User: My target is a DUF3316 domain-containing protein from Vibrio, possibly just one domain of it: MKKALAMITMMVVSGSVLAATQTKKSEKTIQTEVFNSEQKAQQAGFKIIHDLRELSSEELSFKLGVVEPMIVPDSVKINNSELKVESISVEPDKTSYRGLVNVDYQYDIKDQND

The starting binder is this nanobody: DVQLVESGGGLVQPGGSLRLSCAASGRTFSVKTMGWFRQAPGKEREFIGAIVLSLNLIYYALSEKGRFTISRDNSKNTLYLQMNSLRPEDTAVYYCAAALKAEAYDPDEYDYWGQGTLVTVSS

Co-folded model of the target and the binder:
């Protein structure tokens, strides 16, 4: 379960129209496939990150699993990424490797006071 | 014309922690990667980890097992290396380096180097 830190942005204007949004921040870890080489796992991790950075906000929301009916359009963005490689001992005398891509992201949600 | 200045080195007990800083100044707009290396006595320079600045992408040497954490402070042009659970074998001169290419690993891919800061881990 991801913990989201909500940041409420309040705009106060004269004239009674108030548009309020919240910024939610979350993280997701994406795993590469398993490889018999550390270098291949690392390269696969870099590819995941590069592919994510080419996605539109809408595509990102699907990839990251954001399900928010009040989402502000085009507000999904990646803030930071971190790539690590873990080793996996599946059998004796055989080590496999997997990339772990941790992505910190954010999106905005509209206030639903209607 | 990038200047890199490391700080934060010193003597620490095994199991202790240190945070190294690297201040970058000069013509930093061309820098794409900033990284940390170390060199123990009699050893070659060893890559620790780096950040690709445009992507805010942090990555580590394949040998790194999670004791070291890289971060940066954009407002101060500063790269950090947090080192935890230090062991005597971590004793080395630690270098900050900057590369004009993304995702650099080998020392020869880094174009600018700091003077180094000595970390000694001794019981």
């Amino acid at each position: 379960m991801k913990k989201a830190l909500a940041m409420i942005t309040m705009m106060v204007v004269s004239g009674s129209v108030l548009a309020a949004t919240q910024t939610k921040k979350s993280e997701k870890t994406i795993q590469t496939e398993v490889f018999n080489s550390e270098q291949k796992a690392q390269q696969a991790g870099f590819k995941i990150i590069h592919d994510l950075r080419e996605l539109s906000s809408e595509e990102l929301s699907f990839k990251l699993g954001v399900v928010e009916p009040m989402i502000v359009p085009d507000s999904v963005k990646i803030n930071n990424s971190e790539l690590k490689v873990e080793s996996i001992s599946v059998e004796p005398d055989k080590t496999s490797y997997r990339g772990l891509v941790n992505v910190d992201y954010q999106y905005d949600i509209k206030d639903q006071n209607d | 014309d990038v200047q890199l200045v490391e700080s934060g080195g010193g003597l620490v007990q095994p199991g202790g922690s240190l945070r190294l800083s690297c201040a970058a100044s000069g013509r930093t707009f061309s820098v794409k990667t900033m990284g940390w290396f170390r060199q123990a006595p009699g050893k070659e320079r060893e890559f620790i980890g780096a950040i690709v600045l445009s992507l805010n992408l942090i990555y580590y040497a394949l040998s790194e097992k999670g004791r070291f954490t890289i971060s940066r402070d954009n407002s101060k042009n500063t790269l950090y290396l947090q080192m935890n659970s230090l062991r005597p074998e971590d004793t080395a001169v630690y270098y900050c380096a900057a590369a004009l290419k993304a995702e650099a690993y080998d020392p020869d891919e880094y174009d600018y180097w700091g003077q180094g800061t000595l970390v000694t881990v001794s019981s």

How does it sit on the target?

Model: The structures and effects described here are a model's predictions, plausible but unverified by measurement. Numbering is sequential along each chain, not an antibody scheme.

The binder's CDR2 runs along a target strand, where Asn56 and Ile58 hydrogen-bond to the backbone of target Ser81, and Ile58 also to that of Leu83. Against a target helix, binder Leu55 meets Arg53, Leu57 meets Phe46 and Ile49, and Tyr59 meets Phe46. From CDR3, Glu103 and Tyr105 hydrogen-bond to target His50 and Gln42, respectively. Framework residues Tyr60 and Leu62 extend the interface.

User: Does Glu103Tyr in the binder compromise recognition of the target?

Model: Yes, predicted recognition is severely compromised. Glu103 rests on target Phe46 and hydrogen-bonds to His50. The mutant has no reliable pose, so blaming the loss of that bond is only an inference.

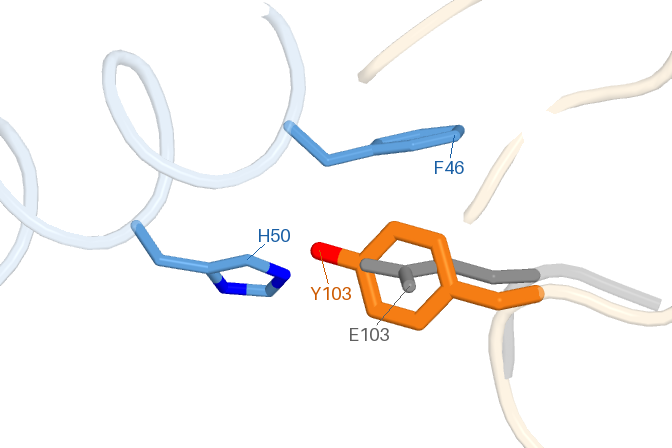
Glu103Tyr overlaid on the earlier pose near target Phe46 and His50, with the old side chain gray, the new one orange and target residues blue. Only one of the repeated predictions is pictured each time, with dashes for its possible hydrogen bonds; the description keeps to bonds found in a majority of the models.

User: Does Leu55Ile weaken the interaction?

Model: No, the modelled interaction is essentially unaffected. Isoleucine still leans on target Arg53, though the backbone hydrogen bond to it disappears, suggesting that bond matters little. The starting design remains the baseline.

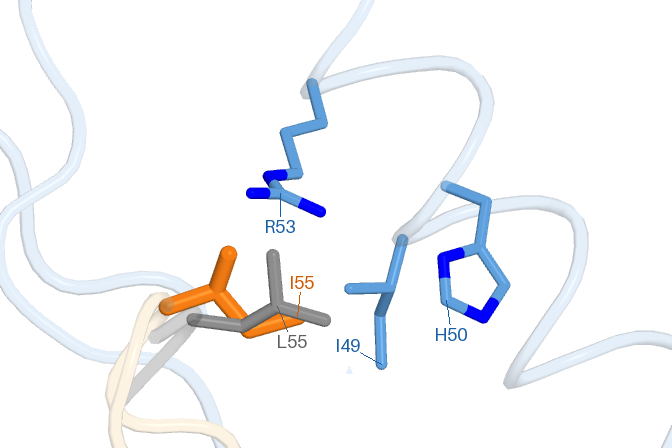
Leu55Ile beside target Ile49, His50 and Arg53.

User: Does Leu55Gln strengthen or weaken the complex?

Model: It is predicted to do neither. Polar glutamine keeps both the packing and the backbone bond with target Arg53, so this contact apparently does not require leucine. Elsewhere, binder Tyr105 loses its bond to target Gln42 and its contact with Phe46, at no evident net cost. The mutation is not kept.

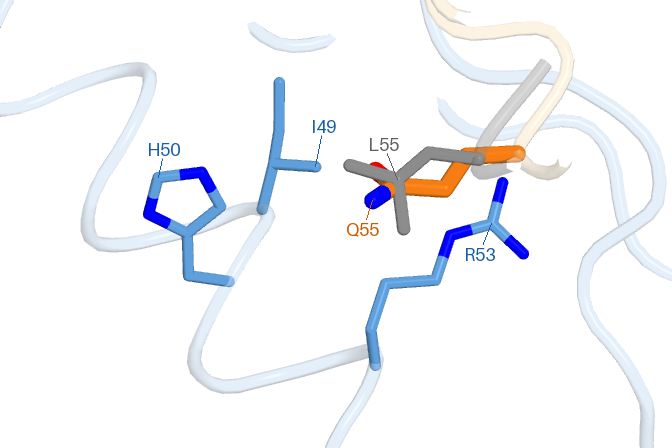
Leu55Gln beside target Ile49, His50 and Arg53.

User: Would the Glu103Pro mutant be a stronger or a weaker candidate?

Model: Much weaker, according to the prediction. Proline cannot reproduce glutamate's side-chain bond to target His50, and its ring may distort CDR3, but no dependable pose emerges to check this.

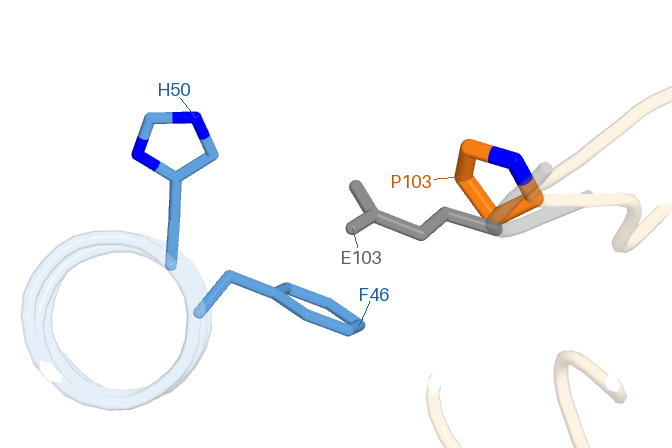
Glu103Pro with target Phe46 and His50.

User: Would Leu57Phe/Ile58Tyr hurt the binder's grip?

Model: No, it is expected to improve it. Phe57 keeps leucine's contacts with target Phe46, Ile49 and Ser81 and adds Glu82 and Leu83, plausibly filling the largely hydrophobic space between helix and strand better. Tyr58 preserves the backbone pairing and the contact with target Glu82 while reaching Asn80.

The gain comes despite binder Tyr60 and Tyr105 losing their hydrogen bonds to target Glu82 and Gln42, and binder Leu62 leaving target Gln39. This mutant cannot apportion the credit, and both mutations enter the baseline.

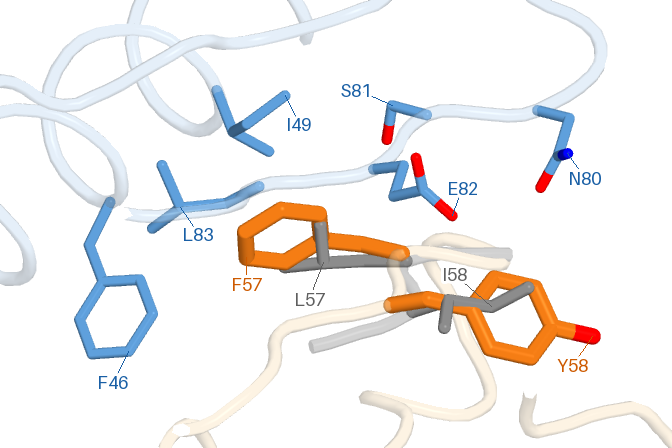
Leu57Phe/Ile58Tyr among target Phe46, Ile49, Asn80, Ser81, Glu82 and Leu83.

User: Characterise the binding outcome of Phe57Trp.

Model: Greatly impaired binding is predicted, with no clear placement on the target. Phe57 already spans from target Phe46 and Ile49 to the strand, so the larger indole may not fit.

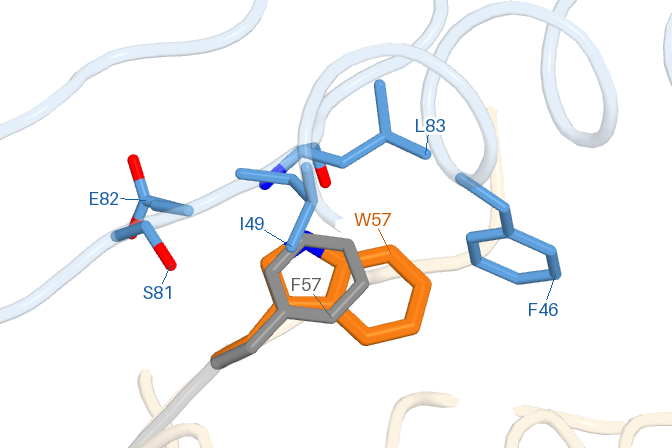
Phe57Trp overlaid on the earlier pose, with target Phe46, Ile49 and Ser81 to Leu83.

User: Does Phe57Leu/Tyr59Leu compromise recognition?

Model: Yes, computed recognition falls sharply. In the baseline, both aromatic rings touch target Phe46 and Leu83. Two leucines may cover that hydrophobic patch poorly, but the pose is uncertain and the mutations' effects cannot be separated here.

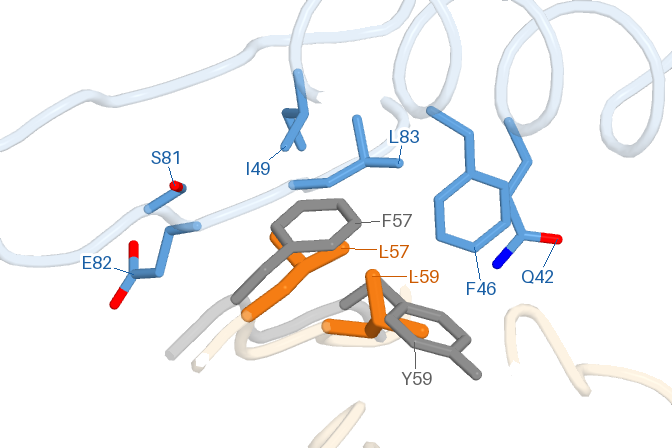
Phe57Leu/Tyr59Leu near target Gln42, Phe46, Ile49 and Leu83.

User: Does Glu103His weaken the interaction?

Model: Yes, it greatly weakens the predicted interaction, leaving no trustworthy pose. Baseline Glu103 lies against target Phe46 and His50 and bonds to the latter. Histidine can hydrogen-bond too, so glutamate's charge or geometry may be what counts.

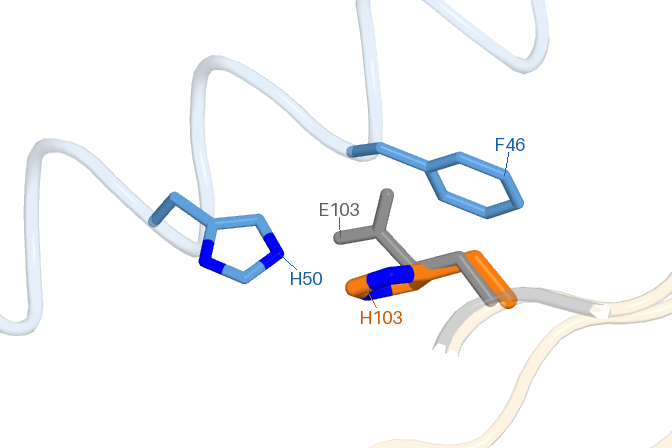
Glu103His with target Phe46 and His50.

User: Does Glu103Tyr/Asp106Glu strengthen or weaken the complex?

Model: It weakens the modelled complex severely, and the binder finds no settled position. Binder Asp106 has no steady target contact, and lengthening it evidently does not make up for replacing the glutamate that bonds to target His50.

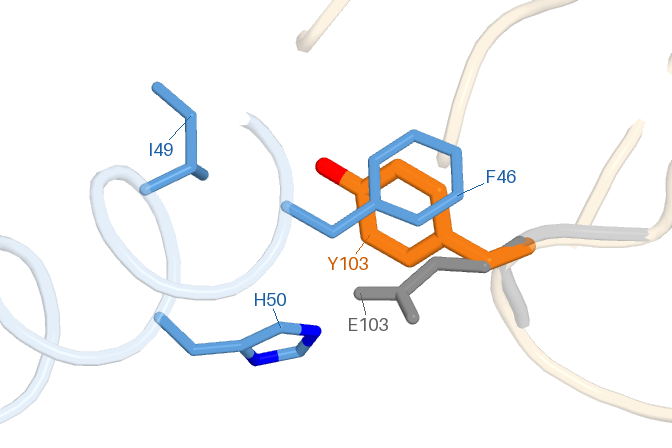
Glu103Tyr overlaid on the earlier pose, with target Phe46, Ile49 and His50.

User: Would Phe57Ile/Tyr58Ile be a stronger or a weaker candidate?

Model: Far weaker, the model suggests, without offering a convincing pose. The mutant removes the ring between target Phe46 and Leu83 and the one against Asn80 and Glu82. The starting design accommodates Ile58, which makes the short, branched Ile57 the likelier culprit, though it is not isolated.

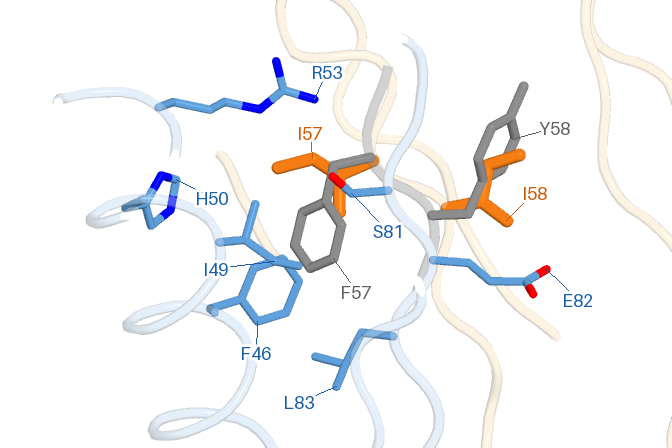
Phe57Ile/Tyr58Ile near target Phe46, Ile49 and Ser81 to Leu83.

User: Would Phe57Tyr/Glu103Ile hurt the grip?

Model: Yes, it is expected to weaken binding greatly. Tyrosine may force a hydroxyl among target Phe46, Ile49 and Leu83, while isoleucine's side chain cannot bond to target His50. With no reliable structure, either or both could be responsible.

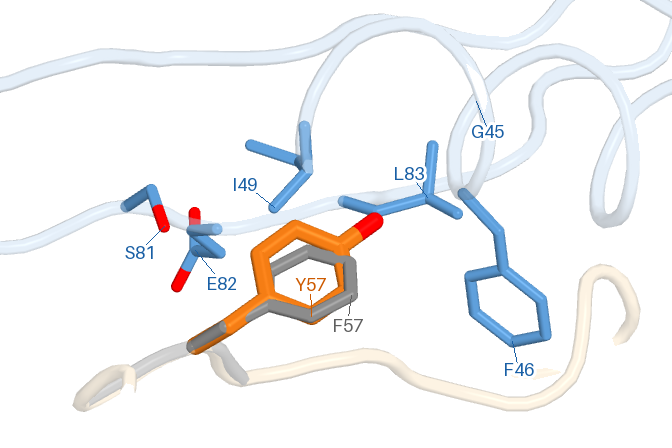
Phe57Tyr overlaid on the earlier pose, with target Gly45, Phe46, Ile49 and Leu83.

User: Characterise the binding outcome of Leu55Trp.

Model: Greatly improved binding is predicted. Baseline Leu55 touches only target Arg53, whereas tryptophan spreads over Ile49, His50 and Arg53. Its broad, flat ring probably covers helix surface that leucine, isoleucine and glutamine cannot reach. Binder Leu62 also gains a contact with target Val85. Trp55 joins Phe57 and Tyr58 in the baseline.

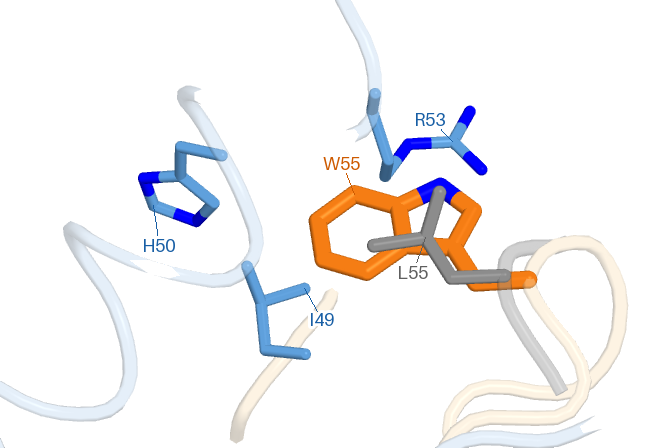
Leu55Trp beside target Ile49, His50 and Arg53.

User: Does Tyr58Ile/Glu103Tyr compromise recognition?

Model: Yes, predicted recognition suffers badly. Binder Tyr58 rests on target Glu82 and pairs with the strand through its backbone, as isoleucine can too. Losing Glu103's bond to target His50 therefore seems the likelier cause, but the pose is too uncertain to tell.

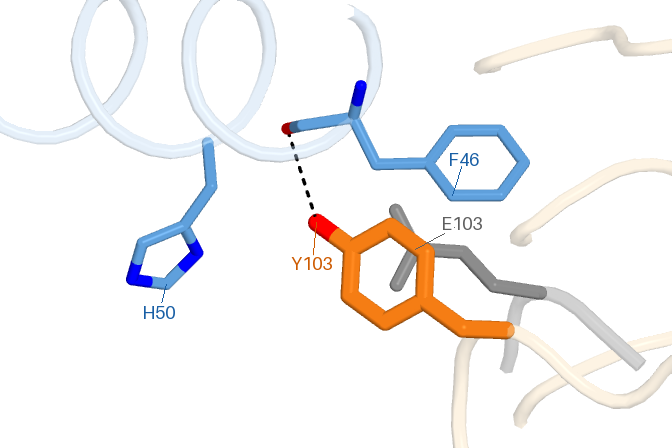
Glu103Tyr with target Phe46 and His50.

User: Does Glu103Tyr alone weaken the interaction on this baseline?

Model: Yes, the computed interaction is much weaker. Tyrosine still meets target Phe46 but loses both the packing and the hydrogen bond with His50. Binder Trp55 also slips off target Ile49, and binder Tyr60 off target Lys84. The improved CDR2 apparently does not make glutamate dispensable.

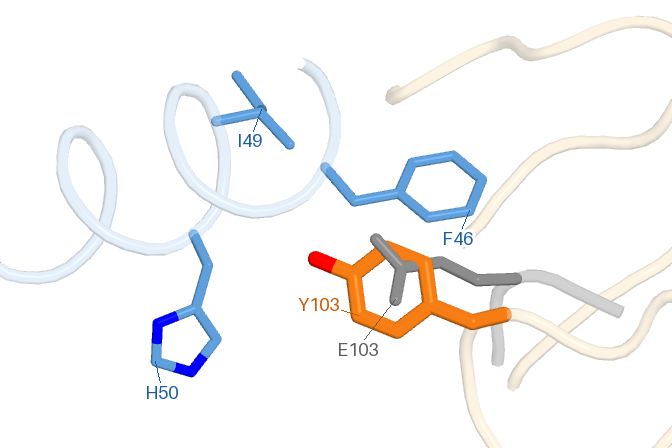
Glu103Tyr with target Phe46, Ile49 and His50.

User: Does Phe57Leu strengthen or weaken the complex?

Model: It weakens the predicted complex by a wide margin. Leucine retains target Phe46, Ile49, Ser81 and Glu82 but no longer reaches Leu83. This single reversion shows that Phe57 matters in this baseline, probably by filling the space between helix and strand.

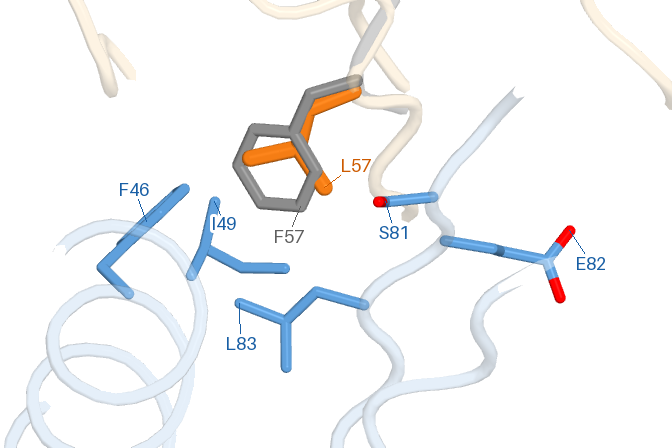
Phe57Leu among target Phe46, Ile49, Ser81, Glu82 and Leu83.

User: Would Glu103Ser be a stronger or a weaker candidate?

Model: Much weaker, it seems from the model. Serine touches target Phe46 but loses His50 entirely. It is probably too short to make glutamate's hydrogen bond, and it lacks the negative charge.

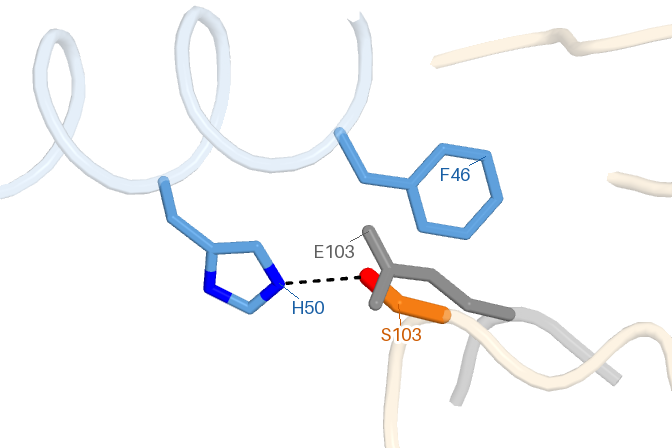
Glu103Ser with target Phe46 and His50.

User: Which design comes out best overall?

Model: The Leu55Trp/Leu57Phe/Ile58Tyr mutant is predicted to bind far better than the start, with moderate confidence in its modelled interface.

Its sequence is: DVQLVESGGGLVQPGGSLRLSCAASGRTFSVKTMGWFRQAPGKEREFIGAIVLSWNFYYYALSEKGRFTISRDNSKNTLYLQMNSLRPEDTAVYYCAAALKAEAYDPDEYDYWGQGTLVTVSS

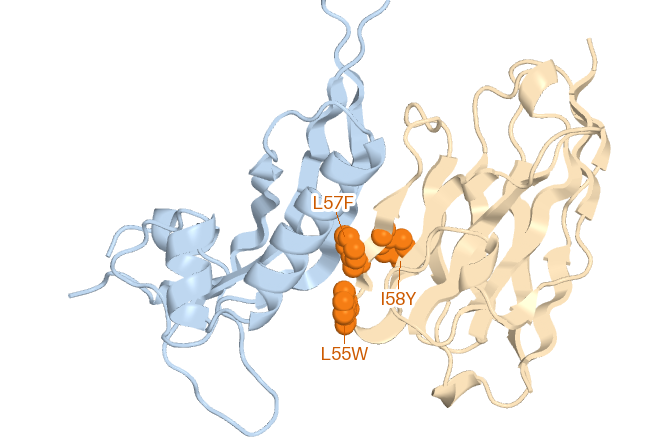
The whole final complex, with the target pale blue, the binder pale orange and the Leu55Trp/Leu57Phe/Ile58Tyr side chains as orange spheres.

User: What does this target want from a binder?

Model: The predictions favor a CDR2 that pairs with the target strand and lays aromatic rings against the helix. Binder position 55 does best with a broad tryptophan across target Ile49, His50 and Arg53. Position 57 favors phenylalanine, bridging target Phe46 and Leu83. Position 58 supplies backbone bonds with either isoleucine or tyrosine, and tyrosine's own benefit is unresolved. In CDR3, position 103 favors glutamate, long and acidic, bonded to target His50. Binder Asn56, Tyr59, Tyr60, Leu62 and Tyr105 also make contacts, but none is varied alone.

The predictions argue against shrinking Phe57 to leucine or enlarging it to tryptophan, and against replacing Glu103 with tyrosine, proline, histidine or serine. Binder Ile57, Tyr57, Leu59 and Ile103 are also suspect, though they appear only in double mutants.